The target is a GIY-YIG domain-containing protein from Streptomyces, possibly a single domain of it: MPRDLDDRPTALYRLRDDASRLLYVGITTDPEERFRQHASLSPWWSLVTDRSIEWHTTRPSAEEAEGIAIRDEAPLYNRAGSGGPDAVAADFPVGEEVSISQLRARLADVVHASAVGGQITFITKNGRPFVAFVPVDVAEAHEAKQTA

The starting design is a 93-residue minibinder: DPEEDFEEFAEILEEAVRPDRREEVLSSLSPERREEIRSAPAVHVYVPAGGPDGKDPFTRAEMERLIKIALELSPVFETRFVLVFASASEASQ

The two are predicted to dock like this:
Amino acid sequence: MPRDLDDRPTALYRLRDDASRLLYVGITTDPEERFRQHASLSPWWSLVTDRSIEWHTTRPSAEEAEGIAIRDEAPLYNRAGSGGPDAVAADFPVGEEVSISQLRARLADVVHASAVGGQITFITKNGRPFVAFVPVDVAEAHEAKQTA
Amino acid sequence: DPEEDFEEFAEILEEAVRPDRREEVLSSLSPERREEIRSAPAVHVYVPAGGPDGKDPFTRAEMERLIKIALELSPVFETRFVLVFASASEASQ
């Protein structure tokens, strides 16, 4: 439908670190503005060394490709906290969520995802982030910003 | 209840350090993934200044309990656990 309100060109982008780990997949009609937002709000932005952009002619096409990419390529930082108004979510606005009750079964996987996979995992209770398992690069970048 | 939230979290981690639970805790990880953890620099646990529900700080007793847990988890996964305490919430307006 070339004349629909949803036919604005929309970029699908992928962000990678210097080890070619896929950090984030997103869509935007304005990559420069979106990357400025990431630089201001995303603690993992300091890890980004490579950016790729794939333009789609419509937003629905980009949304479909984004969903497939997130599911199939498992970017490290894509899951946003669902209710994220507390202090943890403010410092790390995106990450996977695991409830306290789920943590008993998931602890080893969470440890691996953080230590090896570069993933932020929020531990939640009633949808609210309580603590986070954080990769070393993200922790160091966060501490560096606090001292500036 | 925020005290119950901290207690539940702390108990789960304290169960993971028990010798009779170690294989169960690690059971979801292949030997390769266990080795990857051993080769990693550390696991970081970010602890917000506002405590379990974001309203009150963690008490001294809760902080001491988390520190002990981190020290006891290190031999289970054969890597360091580091607590990162948020000071940014004190600086935010």

The site combines a target helix, carrying Leu103, Leu107, Ala108, Val111 and His112, with a largely hydrophobic strand that includes Phe130 through Val134. Charged target residues such as Arg104, Asp109, Lys125 and Arg128 lie alongside.

Every structure and every verdict on binding here is a computed prediction, not a measurement. Mutations are always in the binder, and each trial is compared with the baseline, the best design so far.

## Trial 1

Problem: Binder Phe9 rests on target Leu103, Ile123, Phe130 and Val131, while binder Leu29 and Phe77 meet the target helix around Ala108. If the Phe9→Arg + Leu29→Gln + Phe77→Met variant were made, would it lose grip?

Solution: Yes, its predicted grip loosens greatly, and no reliable pose emerges. Charged and polar groups probably suit these hydrophobic patches poorly.

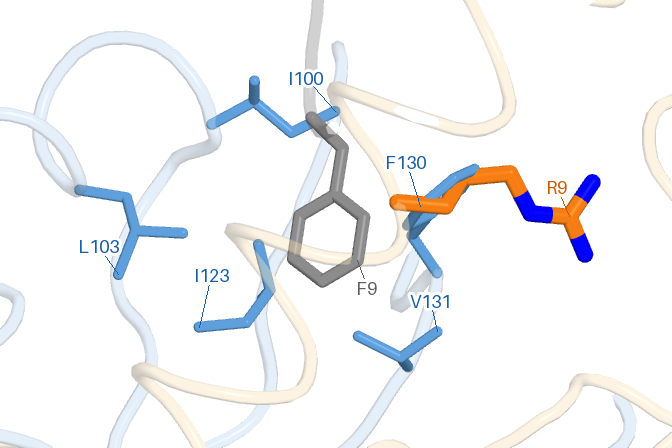
Phe9→Arg, with the old side chain gray, the new one orange, and target residues including Leu103, Ile123 and Phe130 blue. Dashes in these pictures mark polar contacts in a single prediction; the text counts only contacts that most of the models share.

## Trial 2

Problem: Binder Asp5 touches target Lys125, and binder Leu13 touches target Leu107. Would Asp5→Asn + Leu13→Asp help or hurt the interaction?

Solution: It is predicted to hurt badly, leaving the binder's placement uncertain. A carboxylate facing leucine is a likely cost, and removing a negative charge near lysine may add to it.

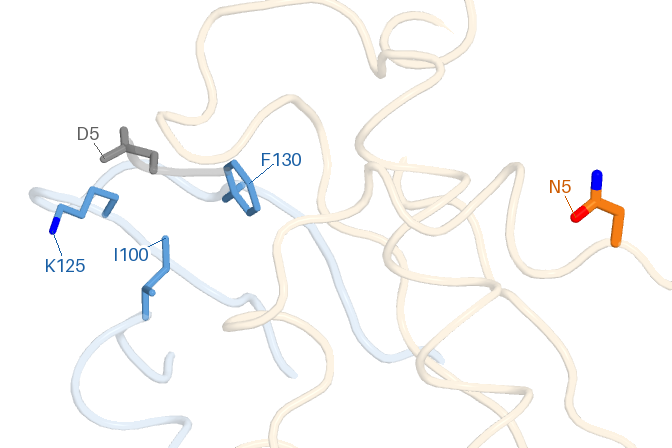
Asp5→Asn with target Ile100, Lys125 and Phe130.

## Trial 3

Problem: In the binder, Phe9 covers the hydrophobic patch, Glu15 forms a salt bridge with target Arg104, and Gly51 has no steady partner. How does Phe9→Ala + Glu15→Ile + Gly51→Gln affect recognition of the target?

Solution: Predicted recognition suffers severely, with no dependable pose. Losing both ring and salt bridge, with nothing to compensate, may be responsible.

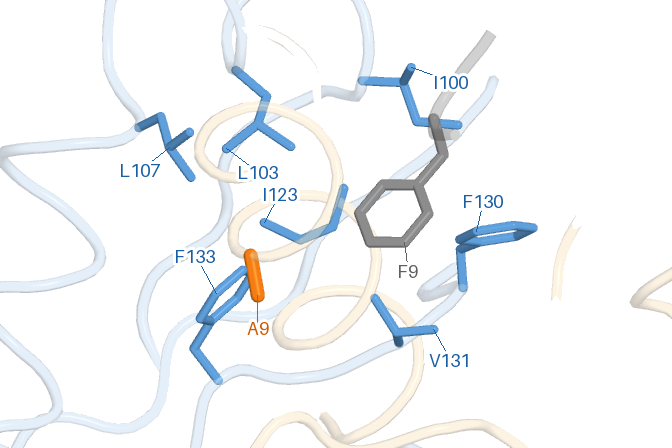
Phe9→Ala with target Leu103, Ile123, Phe130 and Val131.

## Trial 4

Problem: Binder Arg33 lies against target His112. Binder His44 shares a backbone hydrogen bond with target Val134 and touches target Val134, Val136 and Ala139. Would the Arg33→Glu + His44→Gly variant lose grip?

Solution: No, its predicted grip tightens, and it becomes the baseline. Glu33 still touches target His112, and Gly44 keeps only the backbone bond. The pose shifts, bringing binder Ala42 and Val84 against target Val136 and Ala139, respectively. Glycine may let the strands settle together, and glutamate may suit histidine better than arginine does, but neither is tested alone.

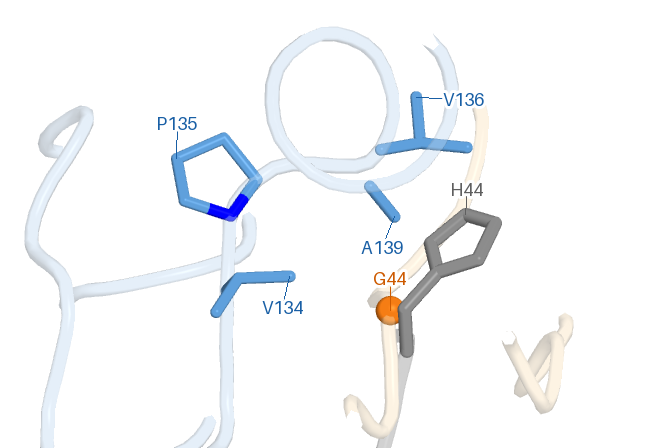
His44→Gly with target Val134, Val136 and Ala139.

## Trial 5

Problem: Binder Phe9 covers the patch around target Leu103 and Phe130, while binder Leu13 and Val45 touch target Leu107 and Phe133, respectively. Would Phe9→Ser + Leu13→Met + Val45→Ile help or hurt?

Solution: It is predicted to help, and all three mutations join the baseline. Ser9 touches target Ile100 and Phe130, Met13 reaches target Leu103 and Phe130, and Ile45 adds target Val131. In the shifted pose, binder Leu66 and Leu73 gain target Phe130 and Phe133, and binder Asp5 hydrogen-bonds to target Asn126, although the salt bridge to target Arg104 goes. Flexible methionine and larger isoleucine plausibly take over the missing ring's packing.

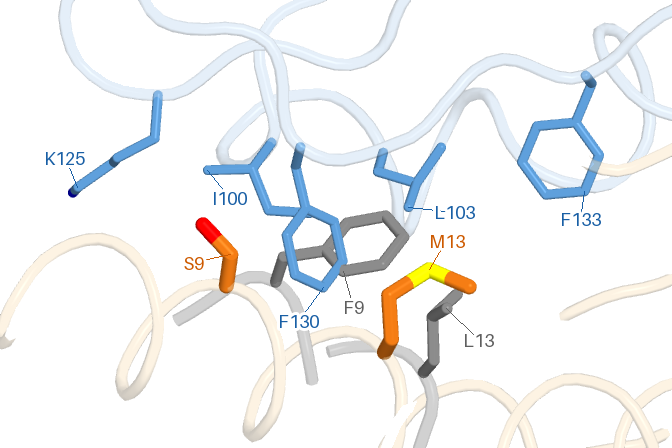
Phe9→Ser + Leu13→Met with target Ile100, Leu103 and Phe130.

## Trial 6

Problem: Binder Ser9 and Ala10 both touch target Phe130, and Ser9 also meets target Ile100. What does Ser9→Leu + Ala10→Asp do to recognition?

Solution: Predicted recognition suffers. Leu9 keeps only target Phe130, Asp10 has no steady contact, and binder Met13 leaves that ring as the pose shifts. Added bulk and charge may disturb the helix's close fit.

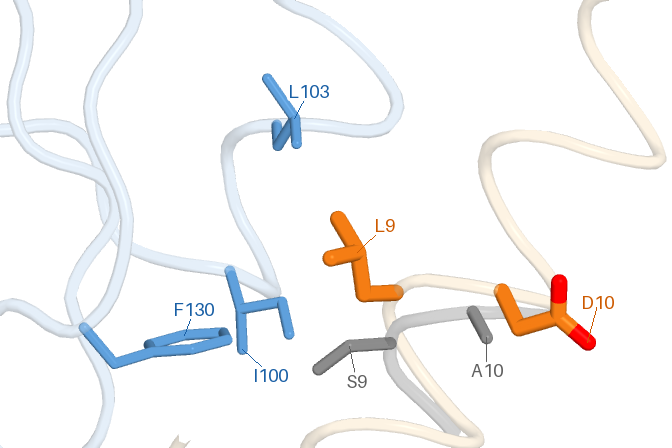
Ser9→Leu + Ala10→Asp with target Ile100, Leu103 and Phe130.

## Trial 7

Problem: In the binder, Ala42 touches target Val136, Lys55 has no steady partner, and the Phe85 backbone hydrogen-bonds to target His142 and Gln146. Would Ala42→Leu + Lys55→Asn + Phe85→Trp loosen the grip?

Solution: Yes, the modelled grip loosens sharply, and the pose is unresolved. Leucine may crowd target Val136, though no contacts confirm this.

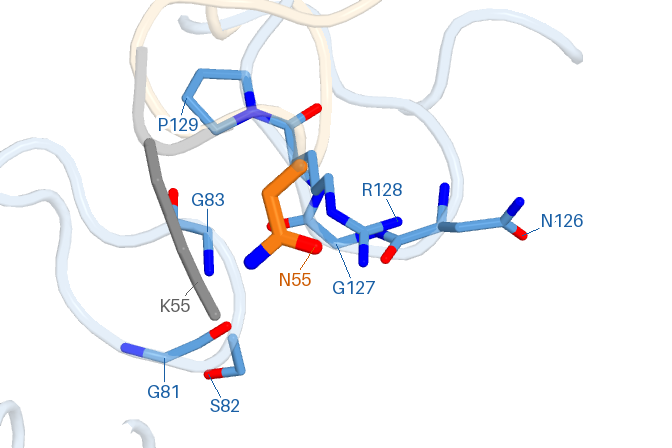
Lys55→Asn with target Asn126, Arg128 and Pro129.

## Trial 8

Problem: Binder Ala40, Ala42 and Gly44 meet target Ala115, Val136 and the Val134 backbone, respectively. Would Ala40→Leu + Ala42→Leu + Gly44→Glu help or hurt?

Solution: It is predicted to hurt greatly, with no trustworthy pose. Enlarging three small residues probably obstructs the close approach that strand pairing needs.

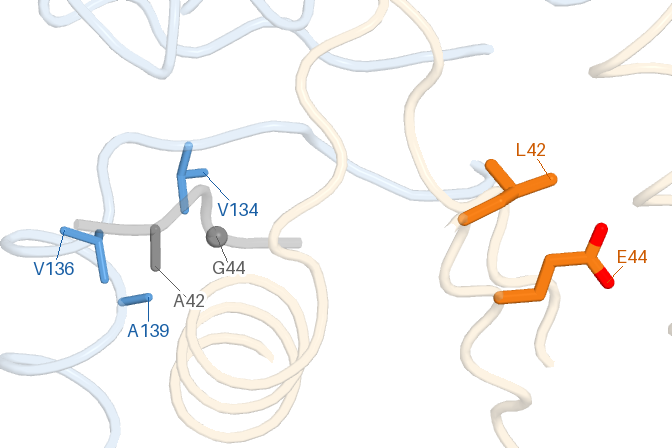
Gly44→Glu + Ala42→Leu with target Val134, Val136 and Ala139.

## Trial 9

Problem: Binder Ile37 sits against target Val111 and His112, while binder Pro52 grazes target Arg128. How does recognition respond to Ile37→Leu + Pro52→Asn?

Solution: Predicted recognition suffers heavily, and no clear pose explains why. Leucine's different branching may fit poorly, or the loop may need proline's stiffness.

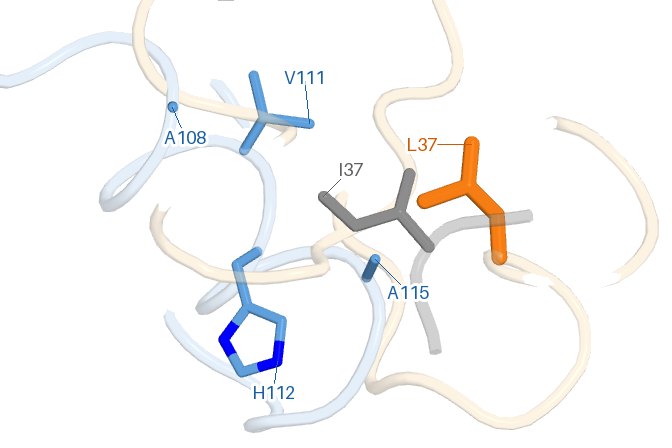
Ile37→Leu with target Val111 and His112.

## Trial 10

Problem: In the binder, Met13 touches target Leu103 and Phe130, Pro57 lacks a steady contact, and Phe77 covers target Leu107, Ala108 and Val111. Would the Met13→Ile + Pro57→Gln + Phe77→Pro variant lose grip?

Solution: Yes, its computed grip is far weaker and its placement unreliable. Proline removes the aromatic ring and probably distorts the binder helix that holds it.

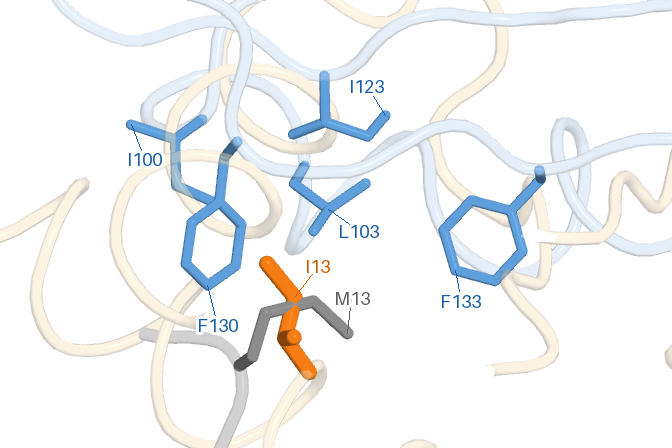
Met13→Ile with target Leu103, Phe130 and Phe133.

## Trial 11

Problem: Binder Ala40 touches target Ala115, and binder Phe77 covers the hydrophobic face of the same target helix. Would Ala40→Val + Phe77→His help or hurt?

Solution: The prediction is that it hurts severely, leaving no credible pose. Histidine may be too polar for that face, and valine may crowd target Ala115.

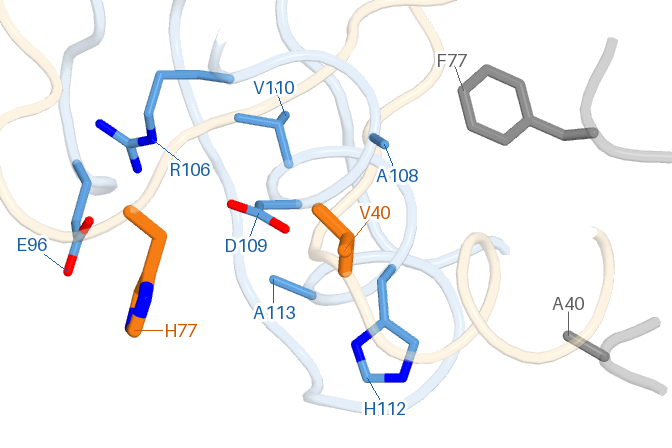
Phe77→His + Ala40→Val with target Ala108, Asp109 and His112.

## Trial 12

Problem: Binder Glu36 hydrogen-bonds to target His112, and binder Val43 touches target Ala115. What is the effect of Glu36→Ser + Val43→Trp on recognition?

Solution: Modelled recognition suffers greatly, and the pose is uncertain. Serine may be too short to keep the bond, and tryptophan too large for the space.

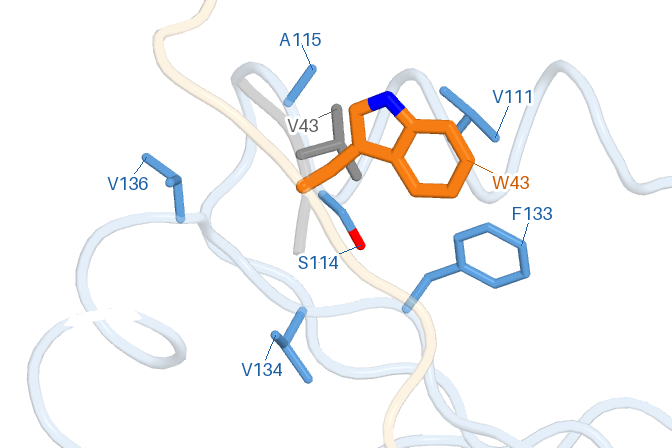
Val43→Trp with target Ser114, Ala115 and Phe133.

## Trial 13

Problem: Binder Tyr46 lies against target Phe92, Ala132 and His142, pairing backbones with that alanine. Binder Glu24 only brushes target Arg104, and binder Glu90 has no steady partner. Would Glu24→Tyr + Tyr46→Asn + Glu90→Pro loosen the grip?

Solution: Yes, the predicted grip loosens drastically, without a dependable pose. Asparagine could still pair backbones, so lost aromatic packing is a likelier cause, perhaps with helix disruption by proline.

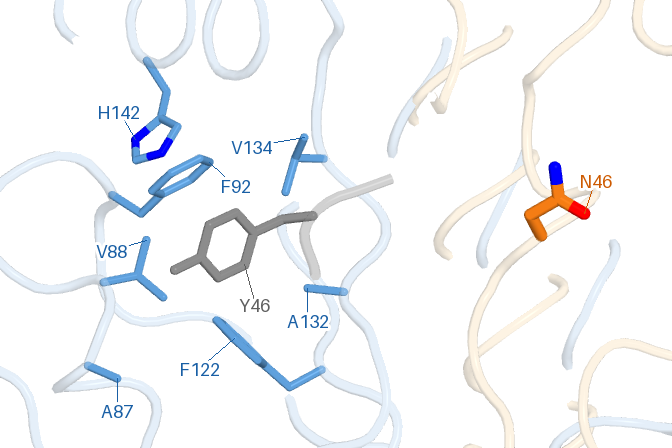
Tyr46→Asn with target Phe92, Ala132 and His142.

## Trial 14

Problem: In the binder, Phe6 touches target Phe130, Ala16 skims target Leu107, and Phe77 covers target Leu107, Ala108 and Val111. Would Phe6→Tyr + Ala16→Met + Phe77→Glu help or hurt?

Solution: It is predicted to hurt badly, and the binder cannot be placed reliably. Burying glutamate against nonpolar side chains is a likely penalty.

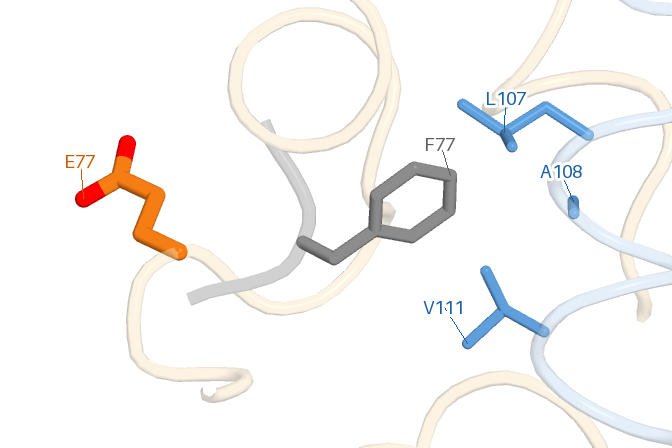
Phe77→Glu with target Leu107, Ala108 and Val111.

## Trial 15

Problem: Binder Ser9 and Met13 together cover target Ile100, Leu103 and Phe130, while binder Ser28 hydrogen-bonds to target Asp109. How does Ser9→Phe + Met13→Leu + Ser28→Arg affect recognition?

Solution: Predicted recognition suffers. Phe9 and Leu13 recover their starting contacts, but the pose shifts: binder Asp5 loses target Asn126 and Arg128, and binder Ile45 loses target Val131. Arg28 forms a salt bridge with target Asp109 and bonds to the target Ala105 backbone, yet sits near target Arg106. That repulsion and the lost contacts may outweigh the gains.

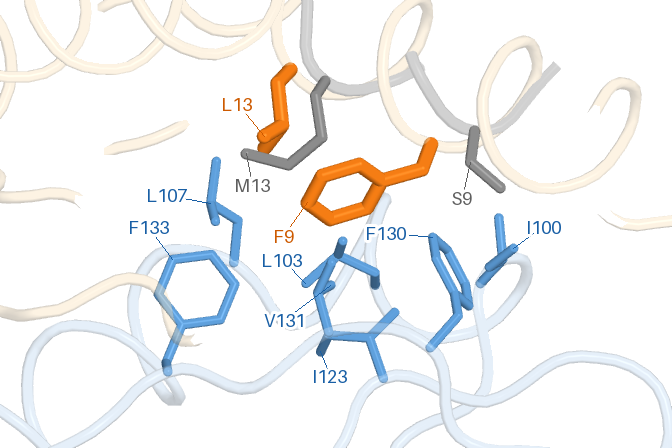
Ser9→Phe + Met13→Leu with target Leu103, Leu107 and Phe130.

## The final design

The best design comes from trial 5 and carries Phe9→Ser + Leu13→Met + Arg33→Glu + His44→Gly + Val45→Ile. It is predicted to bind far better than the start, with a confidently modelled interface.

Final sequence: DPEEDFEESAEIMEEAVRPDRREEVLSSLSPEEREEIRSAPAVGIYVPAGGPDGKDPFTRAEMERLIKIALELSPVFETRFVLVFASASEASQ

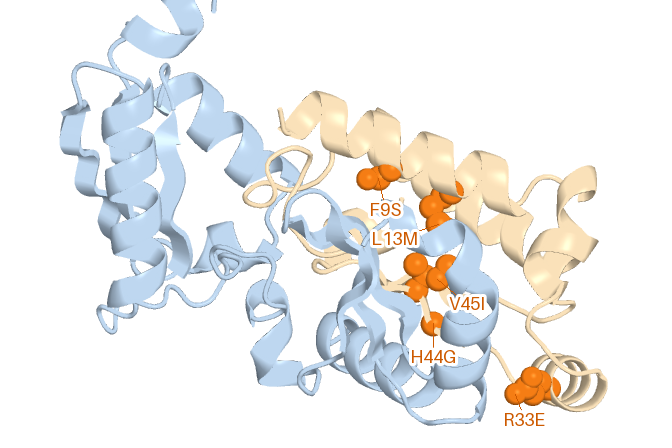
The whole final complex, with the target pale blue, the binder pale orange, and side chains that differ from the start as orange spheres.

## What this target wants

The predictions favor hydrophobic cover for the target helix, from binder Leu29, Ile37 and Phe77, with binder Ser28 and Glu36 hydrogen-bonding to target Asp109 and His112. Along the target strand, they favor backbone pairing through binder Gly44 and aromatic Tyr46, with hydrophobic Ile45 between them. Around target Phe130, they favor small binder residues at 9 and 10 when Met13 and Ile45 share the packing.

Since every trial combines mutations, individual preferences remain inferences. The predictions argue against charge on the hydrophobic patches, extra bulk at binder positions 40, 42 and 43, and giving up the binder's Tyr46 or Phe77.